# Designing a nanobody against an HPF/RaiA family protein from Mycoplasmoides

The target is a ribosome-associated protein of the HPF/RaiA family, and the binder is a nanobody. The chemical problem is a mixed surface: the edge of a strand offers backbone hydrogen bonds, while a neighbouring helix presents aromatic, aliphatic and charged side chains. A binder has to satisfy all of these at once. Both the structures and the effects on binding described here come from a prediction model's view of the interface; none was measured.

Target sequence: MTNLNLQIRWKNMDKDVLAEEYFYNKITKLLDFNFVNVDEKFKAEITYYAKSNKYKSSLSFAIKGRPDVHAKSNEYSNLQHSINELVEKTLDQLRRIKTQFKNN

Starting nanobody sequence: DVQLVESGGGLVQPGGSLRLSCAYSGSIDSILAMDWYRQAPGKERELVAGIYVWNSINADSTNYADSVKGRFTISRDSAKNTVYLQMNSLKPEDTAVYYCNAYRLIRGRIYRYWGQGTQVTVSS

Modelled complex:
């Protein structure tokens, strides 16, 4: 049974229950990559910037036999948009890594 | 834990229809989402359709692979603890083993469960 242990840190803001639910739903697709090291904790941070009224999200986690994956979104006024971009950037990195394993 | 049992697969002619069922049981209160995946011979398993069930204030939401949009419909009957995949206008390229999967969320951990699969064959 595969599991993903995710910790989300909310910086300069209170936890947003709907955004948290959305993030968990979007991140399930990382489990489609068998080289993701699920034995280690996945760490995310969501930061609110009051001056610009914008959000930024980040994610880091381990993969088997390689340095950790790190991804960040740009700043967006819409938090779900930040999360969407973060997850897509993460999936793009994982797809490139998958191609590297396949070619080796 | 969660148990998933698929049914409804079979042999059908092109243009035909099938309805797949995935009955889920066990520790179901924490189910976050459920998906249908498929795997054709020699291909990687791919997402077909998903339904998000864990939602603080909203009804279920759905998504589809581009190759099945407009032909397939995912739905859930919470009273029967069953997720359905209605497959219309079936094509030979839809031939695959179809798998139900579920995700549970418990204290920041996402757990993934698979059914055993049901074969769908679209052939003349």
């Amino acid at each position: 049974m595969t599991n993903l242990n995710l910790q989300i840190r909310w910086k300069n803001m209170d936890k947003d229950v709907l955004a948290e639910e959305y993030f968990y739903n979007k991140i399930t697709k990382l489990l489609d990559f068998n080289f993701v090291n699920v034995d280690e904790k996945f760490k995310a941070e969501i930061t609110y910037y009051a001056k610009s009224n914008k959000y930024k999200s980040s994610l880091s986690f381990a993969i088997k036999g390689r340095p950790d994956v790190h991804a960040k979104s740009n700043e967006y006024s819409n938090l779900q948009h930040s999360i969407n971009e973060l997850v897509e950037k993460t999936l793009d990195q994982l797809r490139r890594i998958k191609t590297q394993f396949k070619n080796n | 834990d969660v148990q998933l049992v698929e049914s409804g697969g079979g042999l059908v002619q092109p243009g035909g229809s099938l309805r797949l069922s995935c009955a889920y049981s066990g520790s179901i209160d924490s189910i976050l989402a459920m998906d249908w995946y498929r795997q054709a011979p020699g291909k990687e398993r791919e997402l077909v359709a998903g339904i998000y069930v864990w939602n603080s204030i909203n009804a279920d939401s759905t998504n589809y692979a581009d190759s099945v949009k407009g032909r397939f419909t995912i739905s859930r009957d919470s009273a029967k603890n069953t997720v359905y995949l209605q497959m219309n206008s079936l094509k030979p390229e839809d031939t695959a083993v179809y798998y139900c999967n579920a995700y549970r969320l418990i204290r920041g951990r996402i757990y993934r469960y698979w059914g055993q699969g049901t074969q769908v064959t679209v052939s003349s």

Binder residues are numbered sequentially along the chain, not by an antibody scheme. In the starting model, CDR3 does much of the work. Its backbone pairs with target Thr2, Leu4 and Leu6, and its side chains reach target Tyr24, Thr28 and Leu31. CDR1 and CDR2 cover the helix around target Glu21 and Asn25. Salt bridges join binder Asp35 to target Lys29, Glu44 to Lys98, and Arg112 to Asp32. This design is the first parent.

## Tyr103Asp/Leu105Val

With Tyr103Asp/Leu105Val, the overall complex is predicted to be much more loosely bound. Both residues are in CDR3: in the parent, Tyr103 packs against target Thr28 and Leu31, and Leu105 against Tyr24. The model finds no reliable pose for the mutant. Putting a charge where an aromatic ring met Leu31 probably hurts, though the smaller Val105 may contribute. The parent stays.

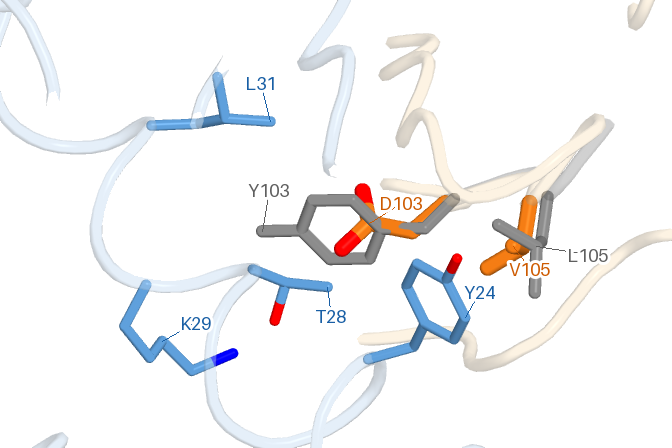
Tyr103Asp/Leu105Val laid onto the parent's pose, near target Tyr24, Thr28, Lys29 and Leu31, with old side chains gray, new ones orange and target residues blue. Throughout, dashed lines are the polar contacts of just the one model drawn; a bond that most other predictions lack is treated as absent in the text.

## Asn55Arg/Arg104Glu

What Asn55Arg/Arg104Glu does, basically, is leave predicted binding about as it was. In CDR2, the backbone of Asn55 hydrogen-bonds to target Glu21; Arg55 only grazes that residue. In CDR3, position 104 has no steady target contact before or after. The opposite charges of Arg55 and Glu21 form no modelled salt bridge, which may be why nothing is gained. The parent is kept.

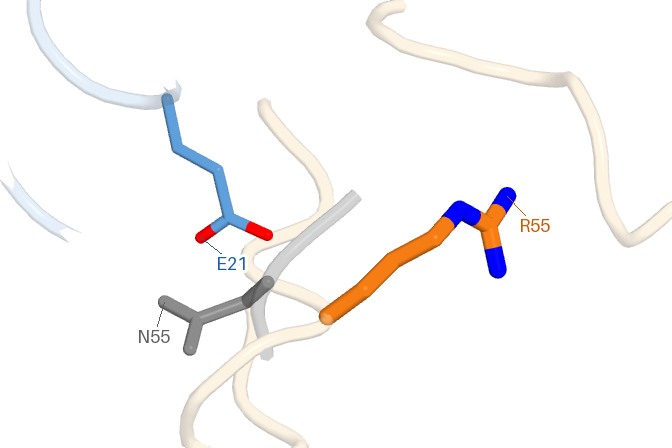
Asn55Arg beside target Glu21.

## Tyr52Leu/Gly108Leu

The Tyr52Leu/Gly108Leu mutant should bind the target far less avidly than the parent, according to the model. Tyr52, in CDR2, packs on target Asn25, while Gly108, in CDR3, pairs backbone to backbone with Leu6. Neither replacement has a dependable modelled position. Leucine lacks tyrosine's ring and is much bulkier than glycine, so either change could be to blame. The parent is unchanged.

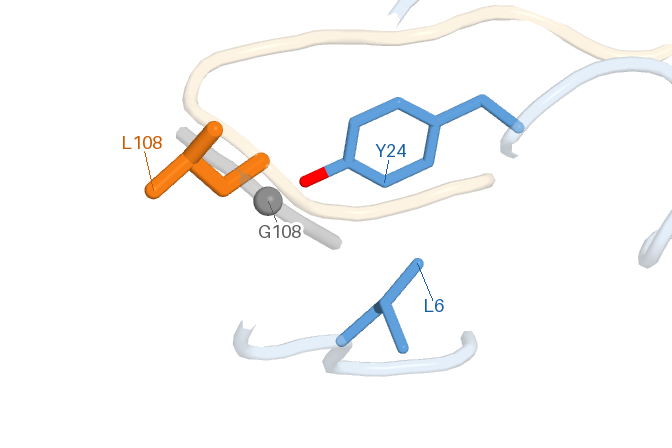
Gly108Leu near target Leu6 and Tyr24.

## Asn55Ser/Tyr111Lys

The modeled complex suggests that Asn55Ser/Tyr111Lys, versus the parent, greatly loosens binding to the target. Asn55 contributes its backbone hydrogen bond to Glu21; Tyr111, in CDR3, packs on target Met1 and Asn3. The mutant's pose cannot be trusted. Because position 55 accepted arginine in the earlier pair, suspicion falls on swapping the Tyr111 ring for a charged chain, but the two are not separated. The parent remains.

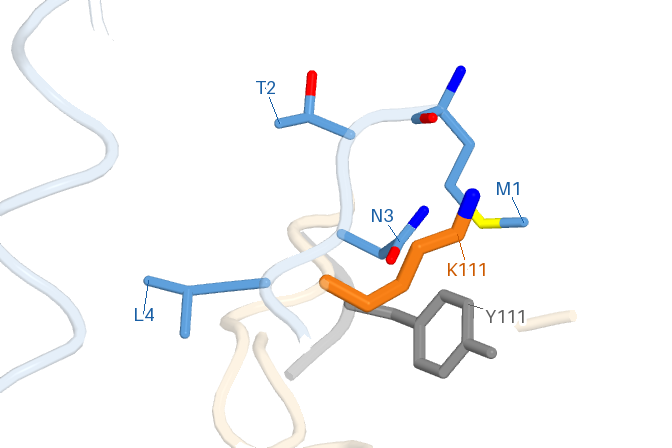
Tyr111Lys laid onto the parent's pose, near target Met1, Thr2, Asn3 and Leu4.

## Gly108Asn/Arg109Val

If I had to sum up the predicted effect of Gly108Asn/Arg109Val in a word, it'd be better. Asn108 keeps the backbone pairing with target Leu6 and adds a hydrogen bond to Tyr24. Next to it in CDR3, Arg109 had hydrogen-bonded to Asn3 and packed on Asn5; Val109 gives up the hydrogen bond but packs on both. The new polar contact to Tyr24 may help, though credit belongs to the pair. Both replacements carry forward into a new parent.

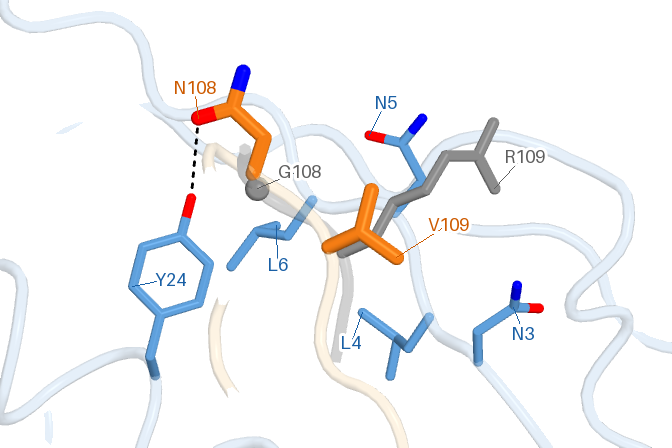
Gly108Asn/Arg109Val near target Asn3, Leu4, Asn5, Leu6 and Tyr24.

## Leu32Asn/Tyr111Trp

Against the target, the Leu32Asn/Tyr111Trp form is predicted to perform far worse than the parent. Leu32, in CDR1, packs on target Tyr24 and Asn25, and Tyr111 covers Met1 and Asn3. No clear pose emerges for the mutant. Asparagine is more polar than leucine and probably suits the Tyr24 contact less well; the larger Trp111 may also be at fault. The parent stands.

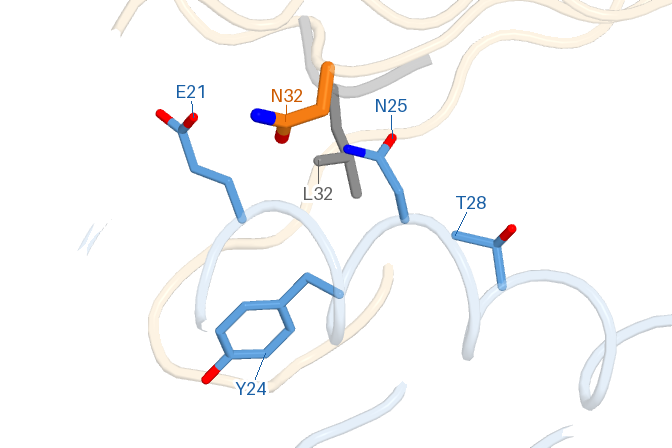
Leu32Asn laid onto the parent's pose, near target Glu21, Tyr24, Asn25 and Thr28.

## Tyr52His/Tyr103Thr

With Tyr52His/Tyr103Thr, the overall complex seems much more loosely bound in the prediction. In this parent, Tyr52 packs on target Asn25 and hydrogen-bonds to Lys29, while Tyr103 packs on Thr28 and Leu31. The model cannot place the mutant with confidence. Both replacements are smaller than tyrosine, so lost packing is a likely contributor at either site. The parent does not change.

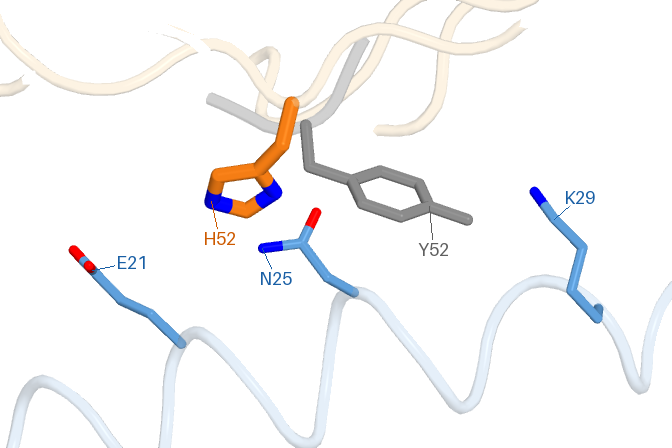
Tyr52His laid onto the parent's pose, near target Glu21, Asn25 and Lys29.

## Asn108Leu/Arg112Gly

What Asn108Leu/Arg112Gly does, basically, is sharply reduce predicted binding. Asn108 supplies the Leu6 backbone pairing and the Tyr24 hydrogen bond. Arg112, also in CDR3, pairs by backbone with target Thr2, hydrogen-bonds to the backbone of Leu31, packs on Leu31 and forms a salt bridge with Asp32. The mutant has no firm pose. Glycine cannot replace arginine's charge, a probable cost on top of whatever Leu108 does. The parent holds.

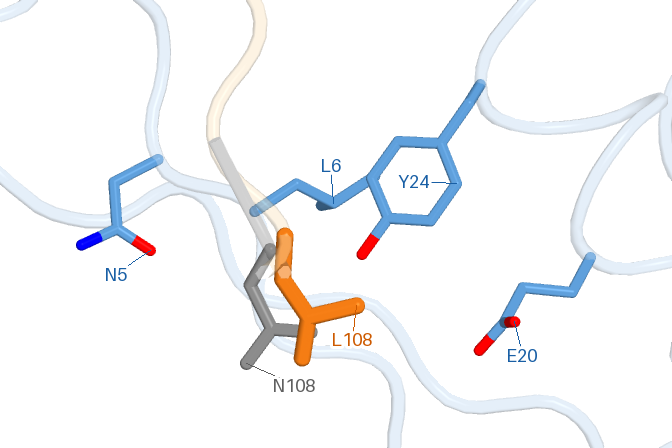
Asn108Leu laid onto the parent's pose, near target Asn5, Leu6, Glu20 and Tyr24.

## Leu32Thr/Leu105Pro

The Leu32Thr/Leu105Pro mutant should, by prediction, bind the target far less avidly than the parent. Both leucines pack on target Tyr24, Leu32 from CDR1 and Leu105 from CDR3, and Leu32 also touches Asn25. The model settles on no convincing arrangement. Both replacements carry less greasy surface than leucine, which plausibly weakens the cover over Tyr24. The parent is retained.

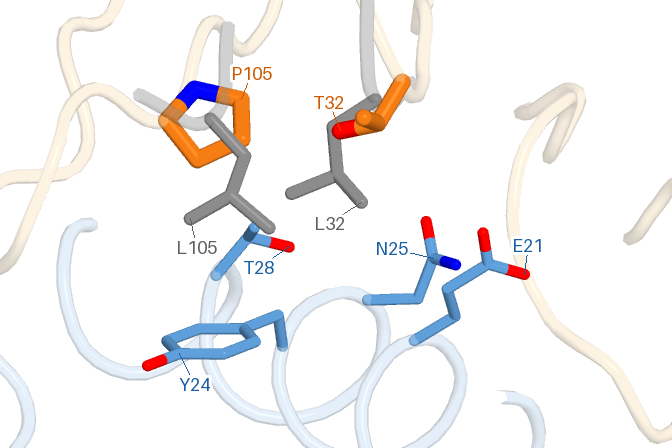
Leu32Thr/Leu105Pro laid onto the parent's pose, near target Glu21, Tyr24, Asn25 and Thr28.

## Leu32Thr/Val109Phe

The modeled complex suggests that Leu32Thr/Val109Phe, versus the parent, strongly loosens binding to the target. Leu32 packs on Tyr24 and Asn25; Val109 packs on Asn3 and Asn5. Neither new side chain can be placed reliably. Phe109 is much larger than valine and may not fit, but polar Thr32 is an equally plausible cause. The parent is as before.

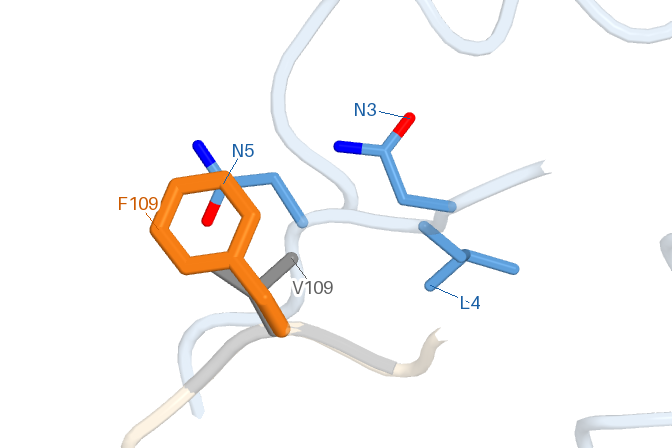
Val109Phe near target Asn3, Leu4 and Asn5.

## Leu105Pro/Val109Ile

If I had to sum up the predicted effect of Leu105Pro/Val109Ile in a word, it'd be worse, and by a wide margin. Leu105 packs on target Tyr24, and Val109 on Asn3 and Asn5. The mutant's pose is uncertain. Isoleucine is only slightly larger than valine, so Pro105 looks the likelier problem, without proof. The parent carries on.

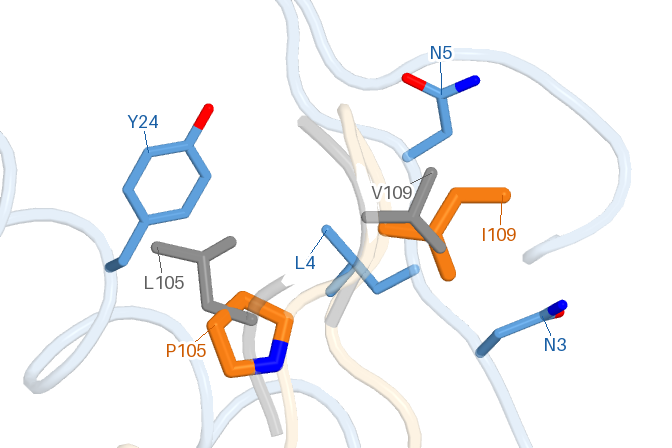
Leu105Pro/Val109Ile laid onto the parent's pose, near target Asn3, Leu4, Asn5 and Tyr24.

## Asn108Thr/Arg112Ala

Against the target, the Asn108Thr/Arg112Ala form is predicted to perform far worse than the parent. Asn108 holds Leu6 and Tyr24, while Arg112 engages Thr2, Leu31 and Asp32. The model offers no credible pose for the pair. Alanine has no charge to meet Asp32, a likely part of the loss; the share due to Thr108 is unknown. The parent stays in place.

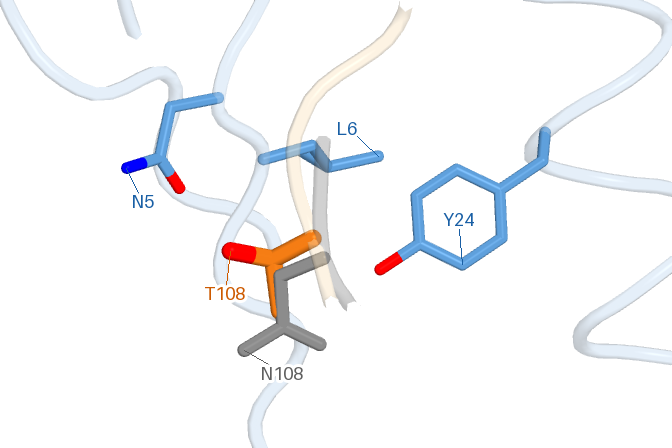
Asn108Thr laid onto the parent's pose, near target Asn5, Leu6 and Tyr24.

## Val109Ala/Ile110Met

With Val109Ala/Ile110Met, the overall complex is predicted to be far more loosely bound. Val109 packs on target Asn3 and Asn5. Ile110, next to it in CDR3, pairs by backbone with Leu4 and packs on Tyr24 and Thr28. The mutant's contacts cannot be read with confidence. Alanine offers less packing surface than valine, and Met110 differs in shape from isoleucine; either could matter. The parent persists.

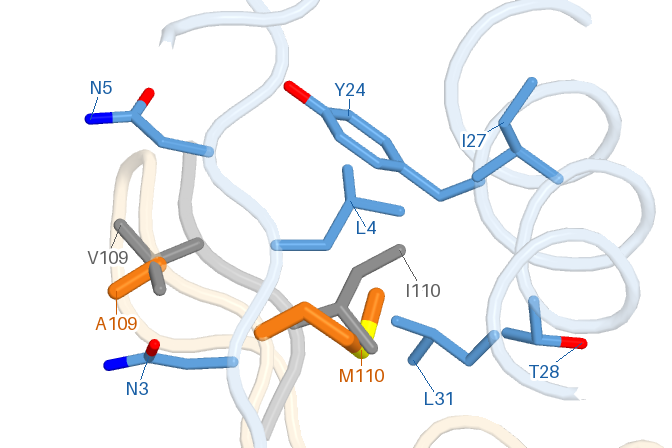
Val109Ala/Ile110Met laid onto the parent's pose, near target Asn3, Leu4, Asn5, Tyr24, Ile27, Thr28 and Leu31.

## Ile57Thr/Tyr113Gly

What Ile57Thr/Tyr113Gly does, basically, is greatly reduce predicted binding. Position 57, in CDR2, makes only a marginal contact with target Leu18 before and after. Tyr113, at the end of CDR3, packs on Met1, and Gly113 has no steady contact. Losing the whole tyrosine side chain is therefore the likelier cause, though the pair was not split. The parent is not replaced.

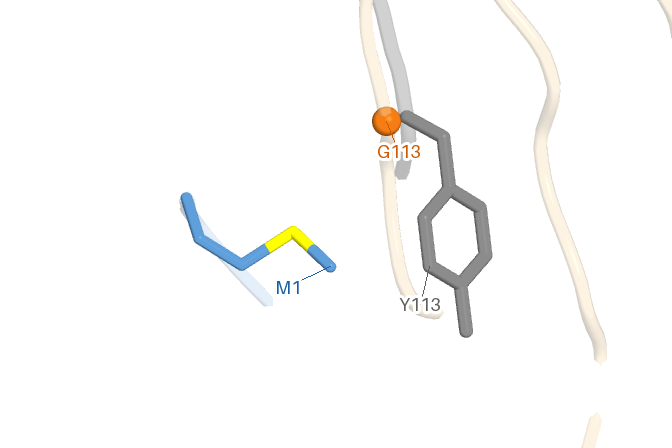
Tyr113Gly beside target Met1.

## Trp54Leu/Arg107Gly

The Trp54Leu/Arg107Gly mutant should bind the target more avidly than the parent, according to the model. Trp54, in CDR2, packs on target Glu21 and Tyr22, while Leu54 makes only slight contact with Glu21 and Asn25. In CDR3, position 107 just brushes Tyr24 either way. Elsewhere, framework Leu47 now packs on Lys29, and the Asn55 backbone hydrogen-bonds to Glu21. Those gains may compensate for the lost tryptophan packing, but the contacts do not fully explain the improvement. Both replacements enter the new parent.

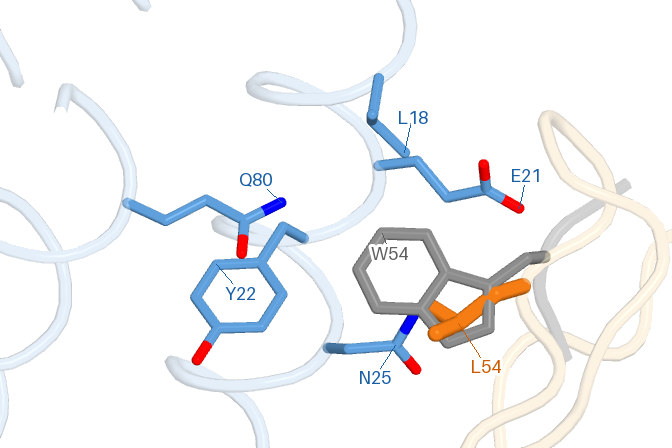
Trp54Leu near target Leu18, Glu21, Tyr22, Asn25 and Gln80.

## Tyr52Thr/Tyr111Asp

The modeled complex suggests that Tyr52Thr/Tyr111Asp, versus the parent, severely loosens binding to the target. Tyr52 packs on Asn25, and Tyr111 on Met1 and Asn3. No trustworthy pose results. Two aromatic rings disappear together, probably taking useful packing with them, but the damage cannot be divided between them. The parent survives intact.

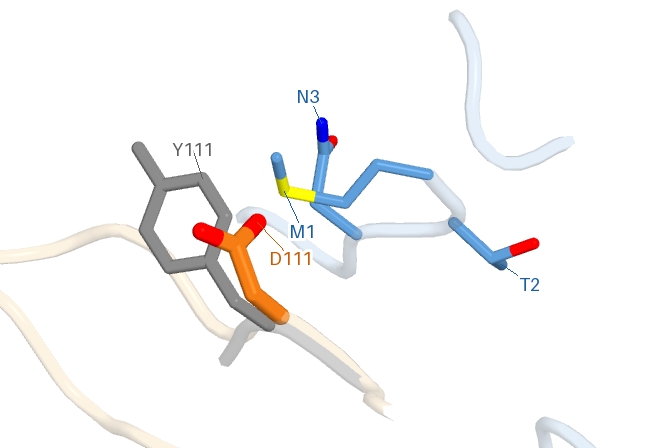
Tyr111Asp laid onto the parent's pose, near target Met1, Thr2 and Asn3.

## Leu32His/Ala33Ser

If I had to sum up the predicted effect of Leu32His/Ala33Ser in a word, it'd be worse, again by a large margin. Leu32 packs on target Tyr24 and Asn25; its CDR1 neighbour Ala33 scarcely meets Asn25. The mutant's placement is unclear. Histidine is more polar than leucine, which may weaken the packing, though Ser33 is not cleared. The parent is left alone.

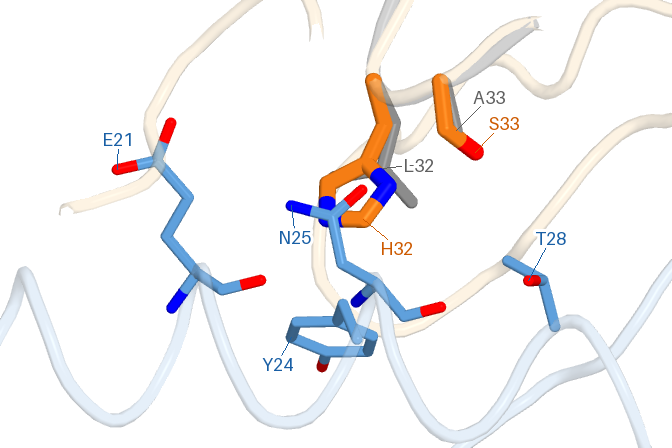
Leu32His/Ala33Ser laid onto the parent's pose, near target Glu21, Tyr24, Asn25 and Thr28.

## Tyr103Phe/Ile110Pro

Against the target, the Tyr103Phe/Ile110Pro form is predicted to perform far worse than the parent. Tyr103 packs on Thr28 and Leu31; Ile110 pairs by backbone with Leu4 and packs on Tyr24 and Thr28. The model gives no secure pose. Phe103 keeps the aromatic ring, so Pro110, which lacks a backbone N–H, is the likelier culprit. The parent continues.

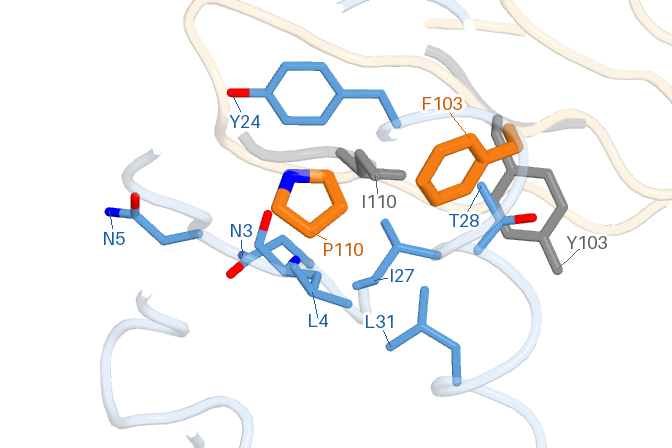
Tyr103Phe/Ile110Pro laid onto the parent's pose, near target Asn3, Leu4, Asn5, Tyr24, Ile27, Thr28 and Leu31.

## Ala33Asn/Tyr52Trp

With Ala33Asn/Tyr52Trp, the overall complex seems more tightly bound in the prediction. Ala33 had barely met target Asn25; Asn33 hydrogen-bonds to both its backbone and its side chain. Trp52 extends the packing on Asn25 to Tyr22 and Lys26. The Asn55 backbone bond to Glu21 is lost, but the added polar contacts and larger aromatic surface probably outweigh it. Both replacements are carried forward.

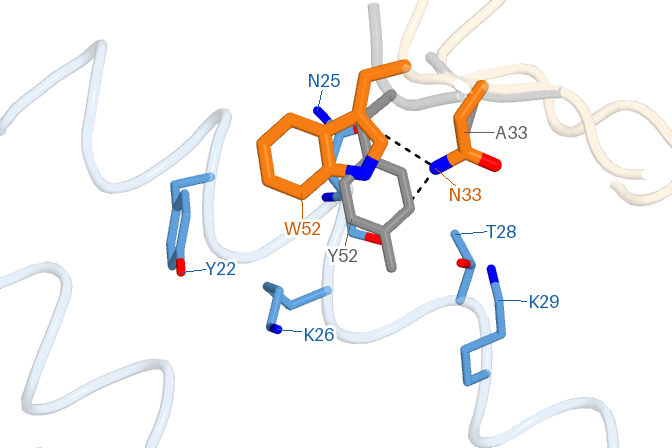
Ala33Asn/Tyr52Trp near target Tyr22, Asn25, Lys26, Thr28 and Lys29.

## The best design

This last mutant is the overall best, predicted to bind far better than the starting nanobody. It combines Ala33Asn, Tyr52Trp, Trp54Leu, Arg107Gly, Gly108Asn and Arg109Val.

Final nanobody sequence: DVQLVESGGGLVQPGGSLRLSCAYSGSIDSILNMDWYRQAPGKERELVAGIWVLNSINADSTNYADSVKGRFTISRDSAKNTVYLQMNSLKPEDTAVYYCNAYRLIGNVIYRYWGQGTQVTVSS

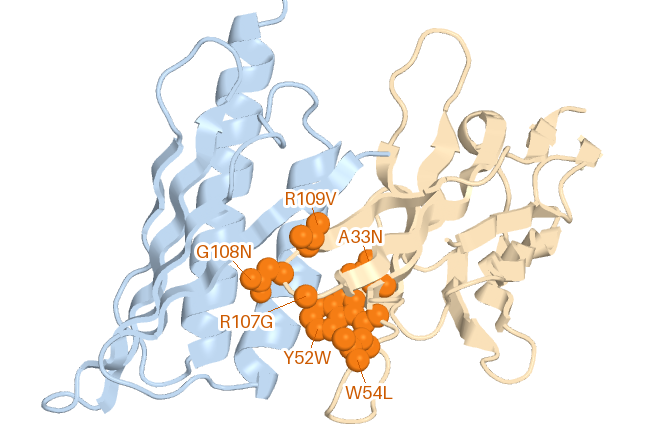
The whole final complex, with the target pale blue, the nanobody pale orange and the side chains that differ from the start shown as orange spheres.

## What this target wants from a binder

The predictions favor a CDR3 that pairs with the target's strand and packs on its helix. Asn108, Val109 and Ile110 suit that role. Leucine at 108 fails in both pairs that contain it, and threonine fails in one. Alanine, phenylalanine and isoleucine at 109 also fail, as do methionine and proline at 110, always with a second change present.

Around target Tyr24, the predictions favor leucine at 32 and 105. Polar replacements at 32 and proline at 105 are best avoided. Near target Asn25, they favor asparagine at 33 and a large aromatic at 52, where tryptophan does well and leucine, histidine and threonine do not.

Tyrosine is the safest choice at 103, 111 and 113. At 111 even tryptophan fails, although alongside Leu32Asn. Arg112 should stay, since it meets target Asp32 and Leu31, and both pairs that remove it collapse. Asp35 and Glu44 face target lysines and are sensible to keep, though neither was varied. Positions 55 and 104 look more forgiving, and Leu54 with Gly107 is favored as a pair. Since every mutant changes two residues, these are leads for single-replacement tests, not settled rules.